# A nanobody against the probable Fe(2+)-trafficking protein

The starting design was a nanobody (VHH) set against the probable Fe(2+)-trafficking protein of Pseudomonadota. All structures and binding effects described here were computed, not measured.

Target: MGRIVNCIKLKRELAGLDNIPYPGLLGERIFNNVSKEAWQEWINIQTRLINENRLNLADQKSREFLKNKMETFLFEDQNIEIDGYTPLSND

Starting design: QVQLVESGGGMVQPGGSLRLSCAASGFTLITDFESWVRRAPGKGPEWVSYINIEGGATIYADSVKGRFTISRDNAKNTLYLQMNSLKPEDTALYYCARINLYRNDDSVYWGQGTQVTVSS

A model of the two together, with the target as the first chain:
Amino acid sequence: MGRIVNCIKLKRELAGLDNIPYPGLLGERIFNNVSKEAWQEWINIQTRLINENRLNLADQKSREFLKNKMETFLFEDQNIEIDGYTPLSND
Amino acid sequence: QVQLVESGGGMVQPGGSLRLSCAASGFTLITDFESWVRRAPGKGPEWVSYINIEGGATIYADSVKGRFTISRDNAKNTLYLQMNSLKPEDTALYYCARINLYRNDDSVYWGQGTQVTVSS
């Protein structure tokens, strides 16, 4: 049985990611607060963004664009600290 | 570090099929993508397909949709590209790449390439 998170995007208890997505505070925030389902929704949006903008993922600007869109998608709809990491999870 | 080794290229007639492999070694993050990129004679690099390394979303260039399938065997740490209905314009040196969308450094690793030639 997988782990359960209180998904900040979908606002209910759902299965969480199996692994931290990447090291650092933002990766930990995603791991602790974003469900597999919400993450899959982001991956679908990411796919559309790559296709629509013809992004070359070897280009750093393309990767920065996607990171910014990810943060907006996952966290801004929750009316939480939009300019960065929420103080609530600063350990 | 990540190392990538491609194999499976060769010569095939139009309409034929090939399967490319890319054996990876080194660490893996769930935010990593693996990709096939090709360089046709006299042209710059063209991305062909991406896959999220956890076997999630797949992305294809319009020129290969319906003919090529990207997949990954996580137990073997190996990326595949099944190429069907090959056309002469698919002739190129095919590279695999490992890409992390969210790291600032060492975000892209490349293999050495495997040649695919489609001709009568």

Numbering runs sequentially along each chain and follows no antibody scheme. The binder's CDR1 lay along the target's P21–P23 loop, while CDR2 covered target I50 and L57. From CDR3, L101 and Y102 reached the target surface around Q46, L66 and K67. Each variant was made from the best design so far and compared with it.

## The target's helical face and flanking loops

F33L+Y50F+L101Y seemed to hurt predicted binding. Binder F33 and L101 had both leaned on target Q46, and binder Y50 had hydrogen-bonded to the target's L57 backbone. The variant could not be placed reliably, so the lost hydroxyl at 50 and added bulk at 101 were only possible causes.

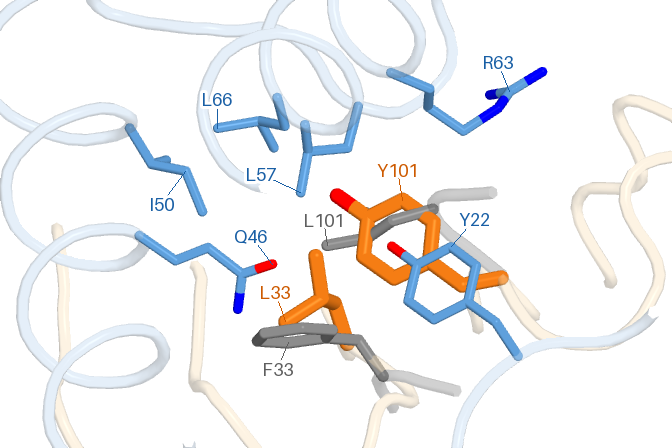
L101Y and F33L near target Q46, L57 and L66, with old side chains gray, new ones orange and target residues blue. Only one of the repeated predictions is pictured each time, with dashes for its possible hydrogen bonds; the text goes by what most predictions agree on, which may be fewer bonds.

F33Q+N100Y+V108F made the modelled binder less sticky. The mutations took a ring away from target Q46 and put larger side chains beside target R63 and A58. No dependable pose emerged to separate these effects.

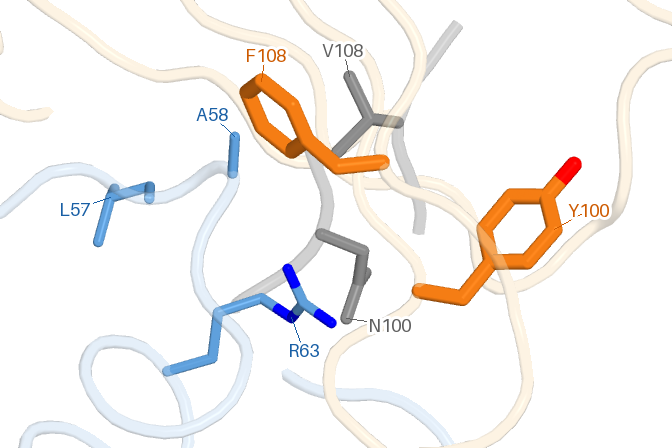
V108F and N100Y beside target L57, A58 and R63.

According to the structural model, T31L+E54G decreased binding. Binder T31 had hydrogen-bonded to the target's P21 backbone, whereas binder E54 had no steady partner. Leucine's lack of a hydroxyl may have mattered, but the new arrangement was uncertain.

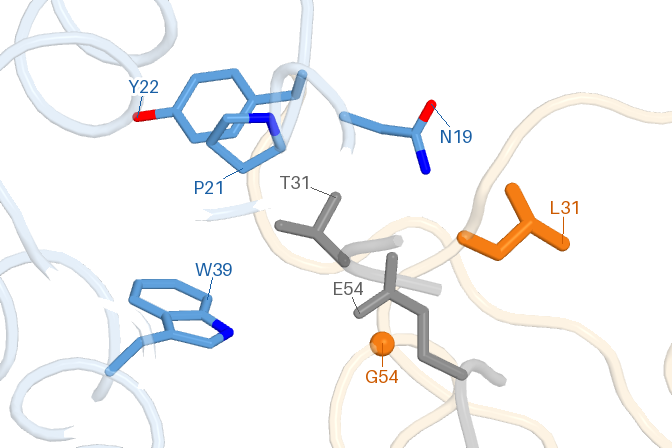
T31L and E54G overlaid on the earlier pose, near target P21, Y22 and W39.

The expected effect of A57L+I99K+L101Y on affinity was strongly detrimental. Binder I99 and L101 had both rested against target L57. Burying a lysine's charge there would probably be costly, although no trustworthy structure showed this.

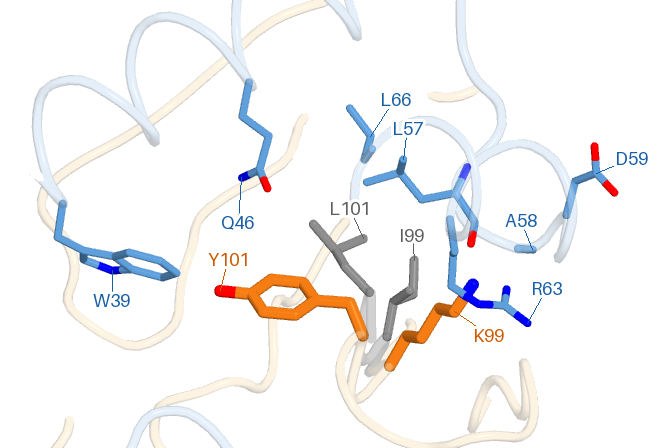
L101Y and I99K overlaid on the earlier pose, near target L57, R63 and L66.

E54D+A57F+Y102E appeared to weaken computed binding. Binder Y102 had packed against target Y22, K67 and M70 and hydrogen-bonded to W42 and Q46. Glutamate probably could not replace that broad ring, though its position was unresolved.

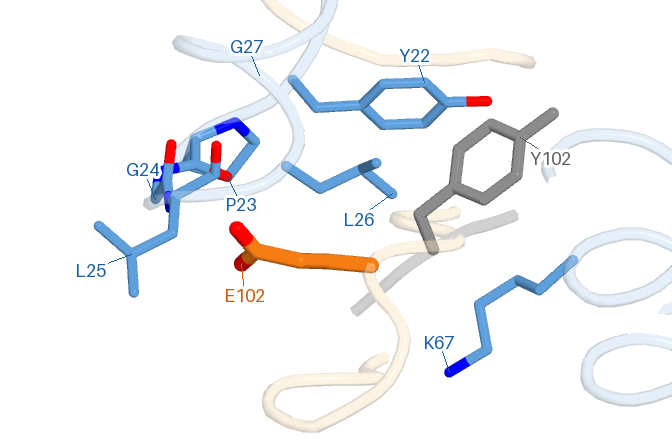
Y102E near target Y22, P23, L26 and K67.

T31S+N104S left the binder about as sticky in the prediction and was not kept. Serine preserved the hydroxyl and the bond to the target's P21 backbone, but lost threonine's packing against target Y22 and W39. Binder position 104 still had no lasting contact. Binder I30 and R103 newly met target L17 and P23, respectively, which perhaps compensated.

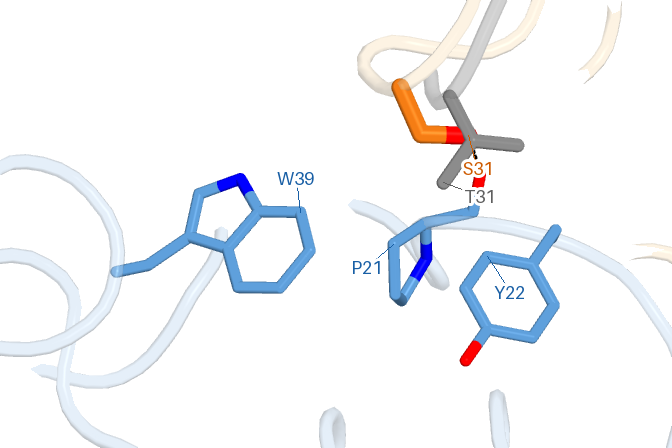
T31S beside target P21, Y22 and W39.

In the model, F33H+A57W+I99Y reduced binding. The mutations put a more polar ring by target Q46 and bulky ones by target T47 and L57. Without a settled pose, crowding remained a guess.

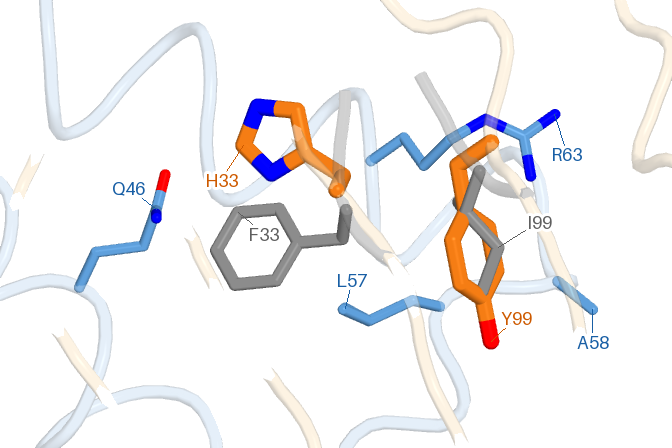
I99Y and F33H overlaid on the earlier pose, near target Q46, L57 and A58.

## Around target L57 and Y22

Y50R was detrimental to predicted affinity. The tyrosine had covered target I50 and L57 while bonding to the L57 backbone. Arginine's placement was unclear, but this single mutation suggested that a flexible, charged side chain suited the hydrophobic patch poorly.

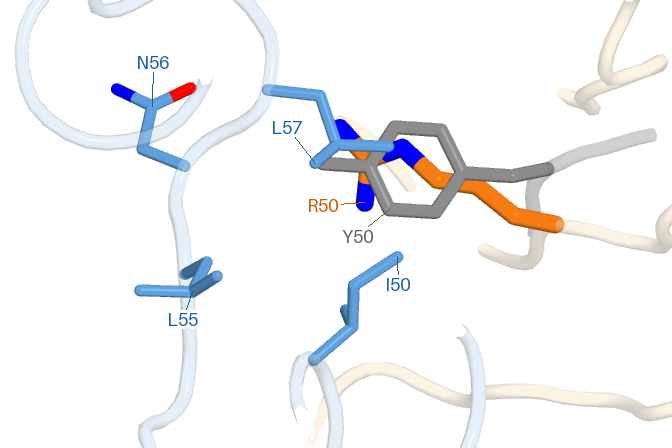
Y50R beside target I50, L55, N56 and L57.

F33Y+Y102Q+V108S seemed to impair modelled binding. It removed the ring facing target Y22 and M70, and introduced hydroxyls by target Q46 and A58. Lost hydrophobic packing was a plausible reason, but the complex was too uncertain to confirm it.

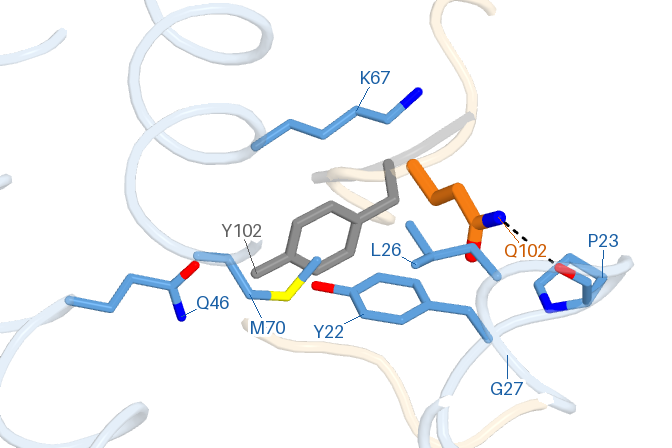
Y102Q near target Y22, Q46, K67 and M70.

L29F made the binder neither clearly more nor less sticky in the calculation and was not carried forward. Phenylalanine kept leucine's contact with target P23 and also reached Y22, while binder Y102 picked up target L66. The extra packing brought no evident benefit.

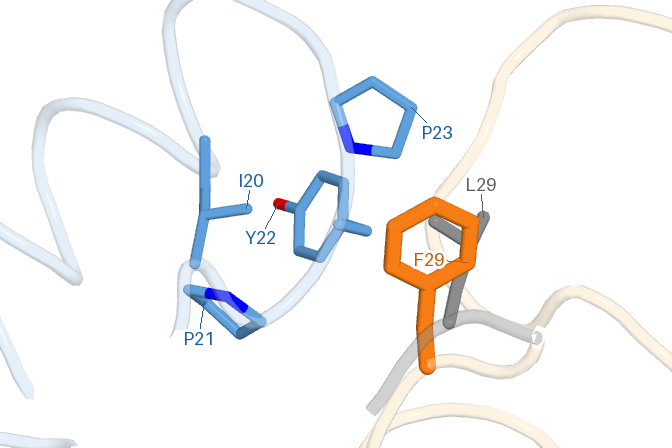
L29F beside target P21, Y22 and P23.

According to the model, N52D+Y102N lowered binding. Binder N52 had only grazed target I43, so losing the well-packed ring at binder 102 looked the likelier cause. The variant gave no reliable geometry with which to check.

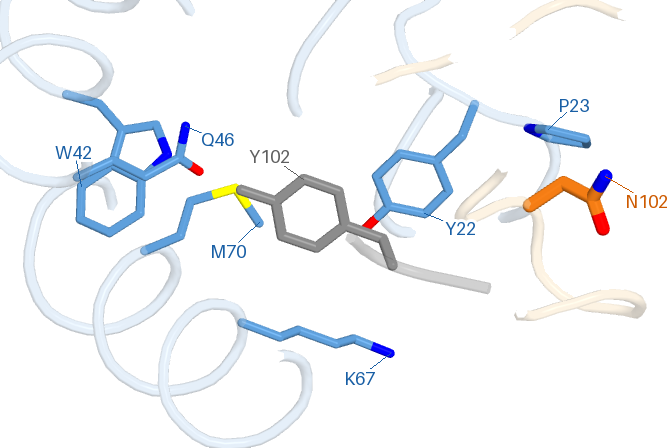
Y102N overlaid on the earlier pose, near target Y22, W42, Q46 and M70.

## CDR2 and CDR3 along the target's helices

The computed effect of Y50G+L101E+S107G on affinity was unfavorable. The glycines removed side chains that had touched target I50, L57 and R63, and glutamate brought charge to a position facing target L57 and L66. Any of these could have contributed, and the binding mode was undetermined.

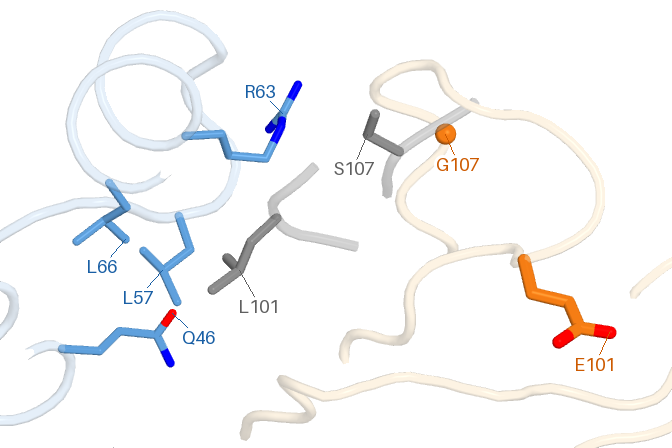
L101E and S107G overlaid on the earlier pose, near target L57, R63 and L66.

G55N+Y102F+S107A seemed to help predicted binding greatly, and this variant became the best design so far. Binder F102 gave up the hydrogen bonds to target W42 and Q46, but kept the ring's packing and added target L66. Binder A107 stayed against target R63, and binder N55 brushed target I43 and N44. Elsewhere, binder T31 lost its bond to target P21. A more hydrophobic CDR3 may have helped, but the contacts did not explain so large a gain or single out one mutation.

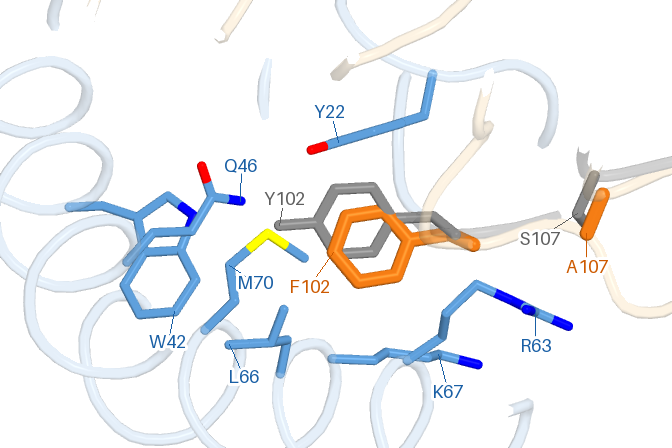
Y102F and S107A near target Y22, R63, L66 and M70.

N52L+F102Y rendered the modelled binder stickier, and both mutations were carried forward. Binder position 52, by then hydrogen-bonded to target Q46, traded that bond for packing against target I43, a natural partner for leucine. The restored binder Y102 again bonded to target W42 and Q46. Binder T31 regained its bond to target P21, and framework W47 formed one to the target's L55 backbone. Neither mutation could be credited alone.

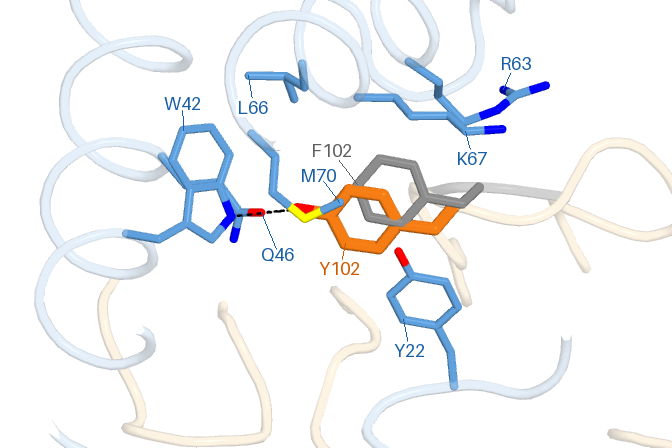
F102Y near target Y22, W42, Q46 and M70.

According to the structural model, F33W+Y50P+N55D sharply decreased binding. Binder F33 and Y50 had shared the patch at target I50 and L57, while binder N55 was marginal. Proline removed the tyrosine's ring and hydroxyl and may have distorted the strand, and tryptophan may have crowded the patch. No credible pose was available to test either idea.

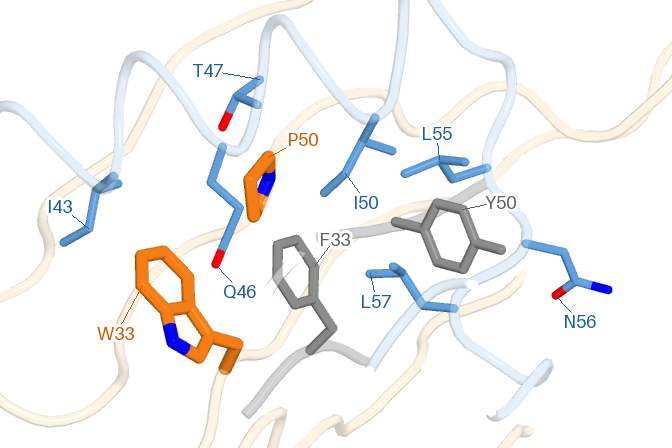
F33W and Y50P near target Q46, I50, L55 and L57.

The expected effect of L101M on affinity was beneficial, making this the best design so far. Methionine kept leucine's contacts with target L57, R63 and L66 but left Q46. Binder Y102 lost its bonds to target W42 and Q46 and shifted onto target P23. Binder T31 gained packing against target Y22, and binder W47 lost its backbone bond. The unbranched, flexible side chain may have let CDR3 settle more comfortably.

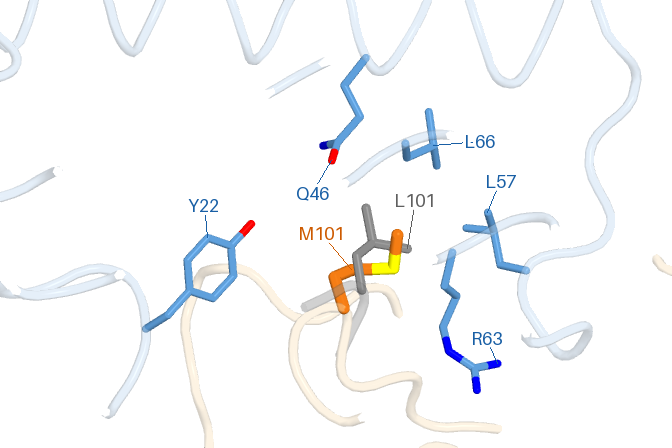
L101M near target Q46, L57, R63 and L66.

I59T+Y102F seemed to hurt predicted binding badly and was dropped. Binder I59 had spanned target T47, I50 and N51, but the smaller threonine reached only N51, and binder Y50 also lost target I50. Binder F102 lay against target Y22 and M70, giving up tyrosine's hold on target P23 and L26. Y102F had earlier been part of a large gain, so uncovering target I50 was a plausible cause, although the hydroxyl could have mattered more beside binder M101.

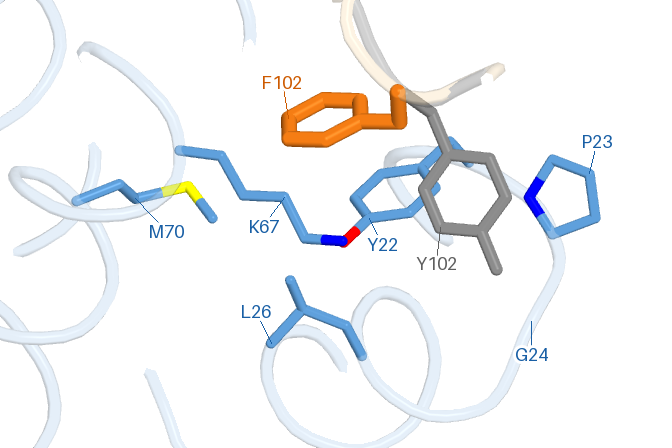
Y102F near target Y22, P23, L26 and M70.

## The whole interface

The best design overall carried N52L+G55N+L101M+S107A, with tyrosine back at position 102. It was predicted to bind far better than the start, and its interface was modelled with confidence.

Final design: QVQLVESGGGMVQPGGSLRLSCAASGFTLITDFESWVRRAPGKGPEWVSYILIENGATIYADSVKGRFTISRDNAKNTLYLQMNSLKPEDTALYYCARINMYRNDDAVYWGQGTQVTVSS

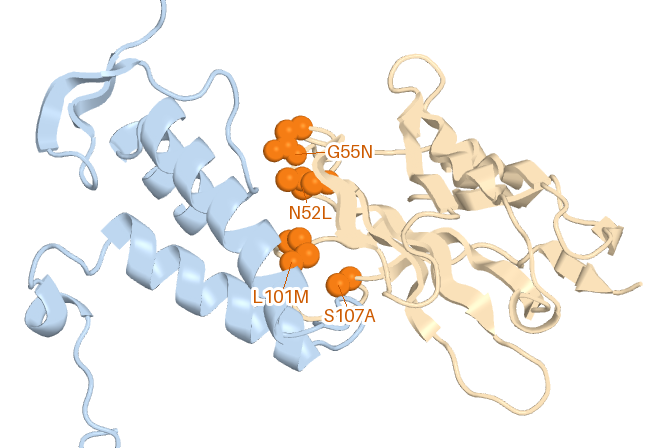
The final complex, with the target pale blue, the binder pale orange and side chains that differ from the start as orange spheres.

The predictions favored hydrophobic cover over target I50 and L57, supplied by aromatic F33 and Y50 and aliphatic I59 and I99 on the binder. Y50 also hydrogen-bonded to the target's L55 and L57 backbone. At binder 101, facing target L57, R63 and L66, methionine was preferred to leucine, the only gain traced to a single mutation. Binder L52 against target I43 and a small A107 against target R63 each arrived within a favorable combination.

Along the target's P21–P23 loop, the predictions favored a small hydroxyl-bearing residue at binder 31 and an aromatic ring at 102, without cleanly separating tyrosine from phenylalanine. A larger residue at binder 29 added little. Arginine at binder 50 was disfavored on its own. The other warnings came only from combined mutations: on the binder, avoid charge at 99 or 101, tyrosine at either, a smaller polar residue at 59, and loss of the ring at 50 or 102.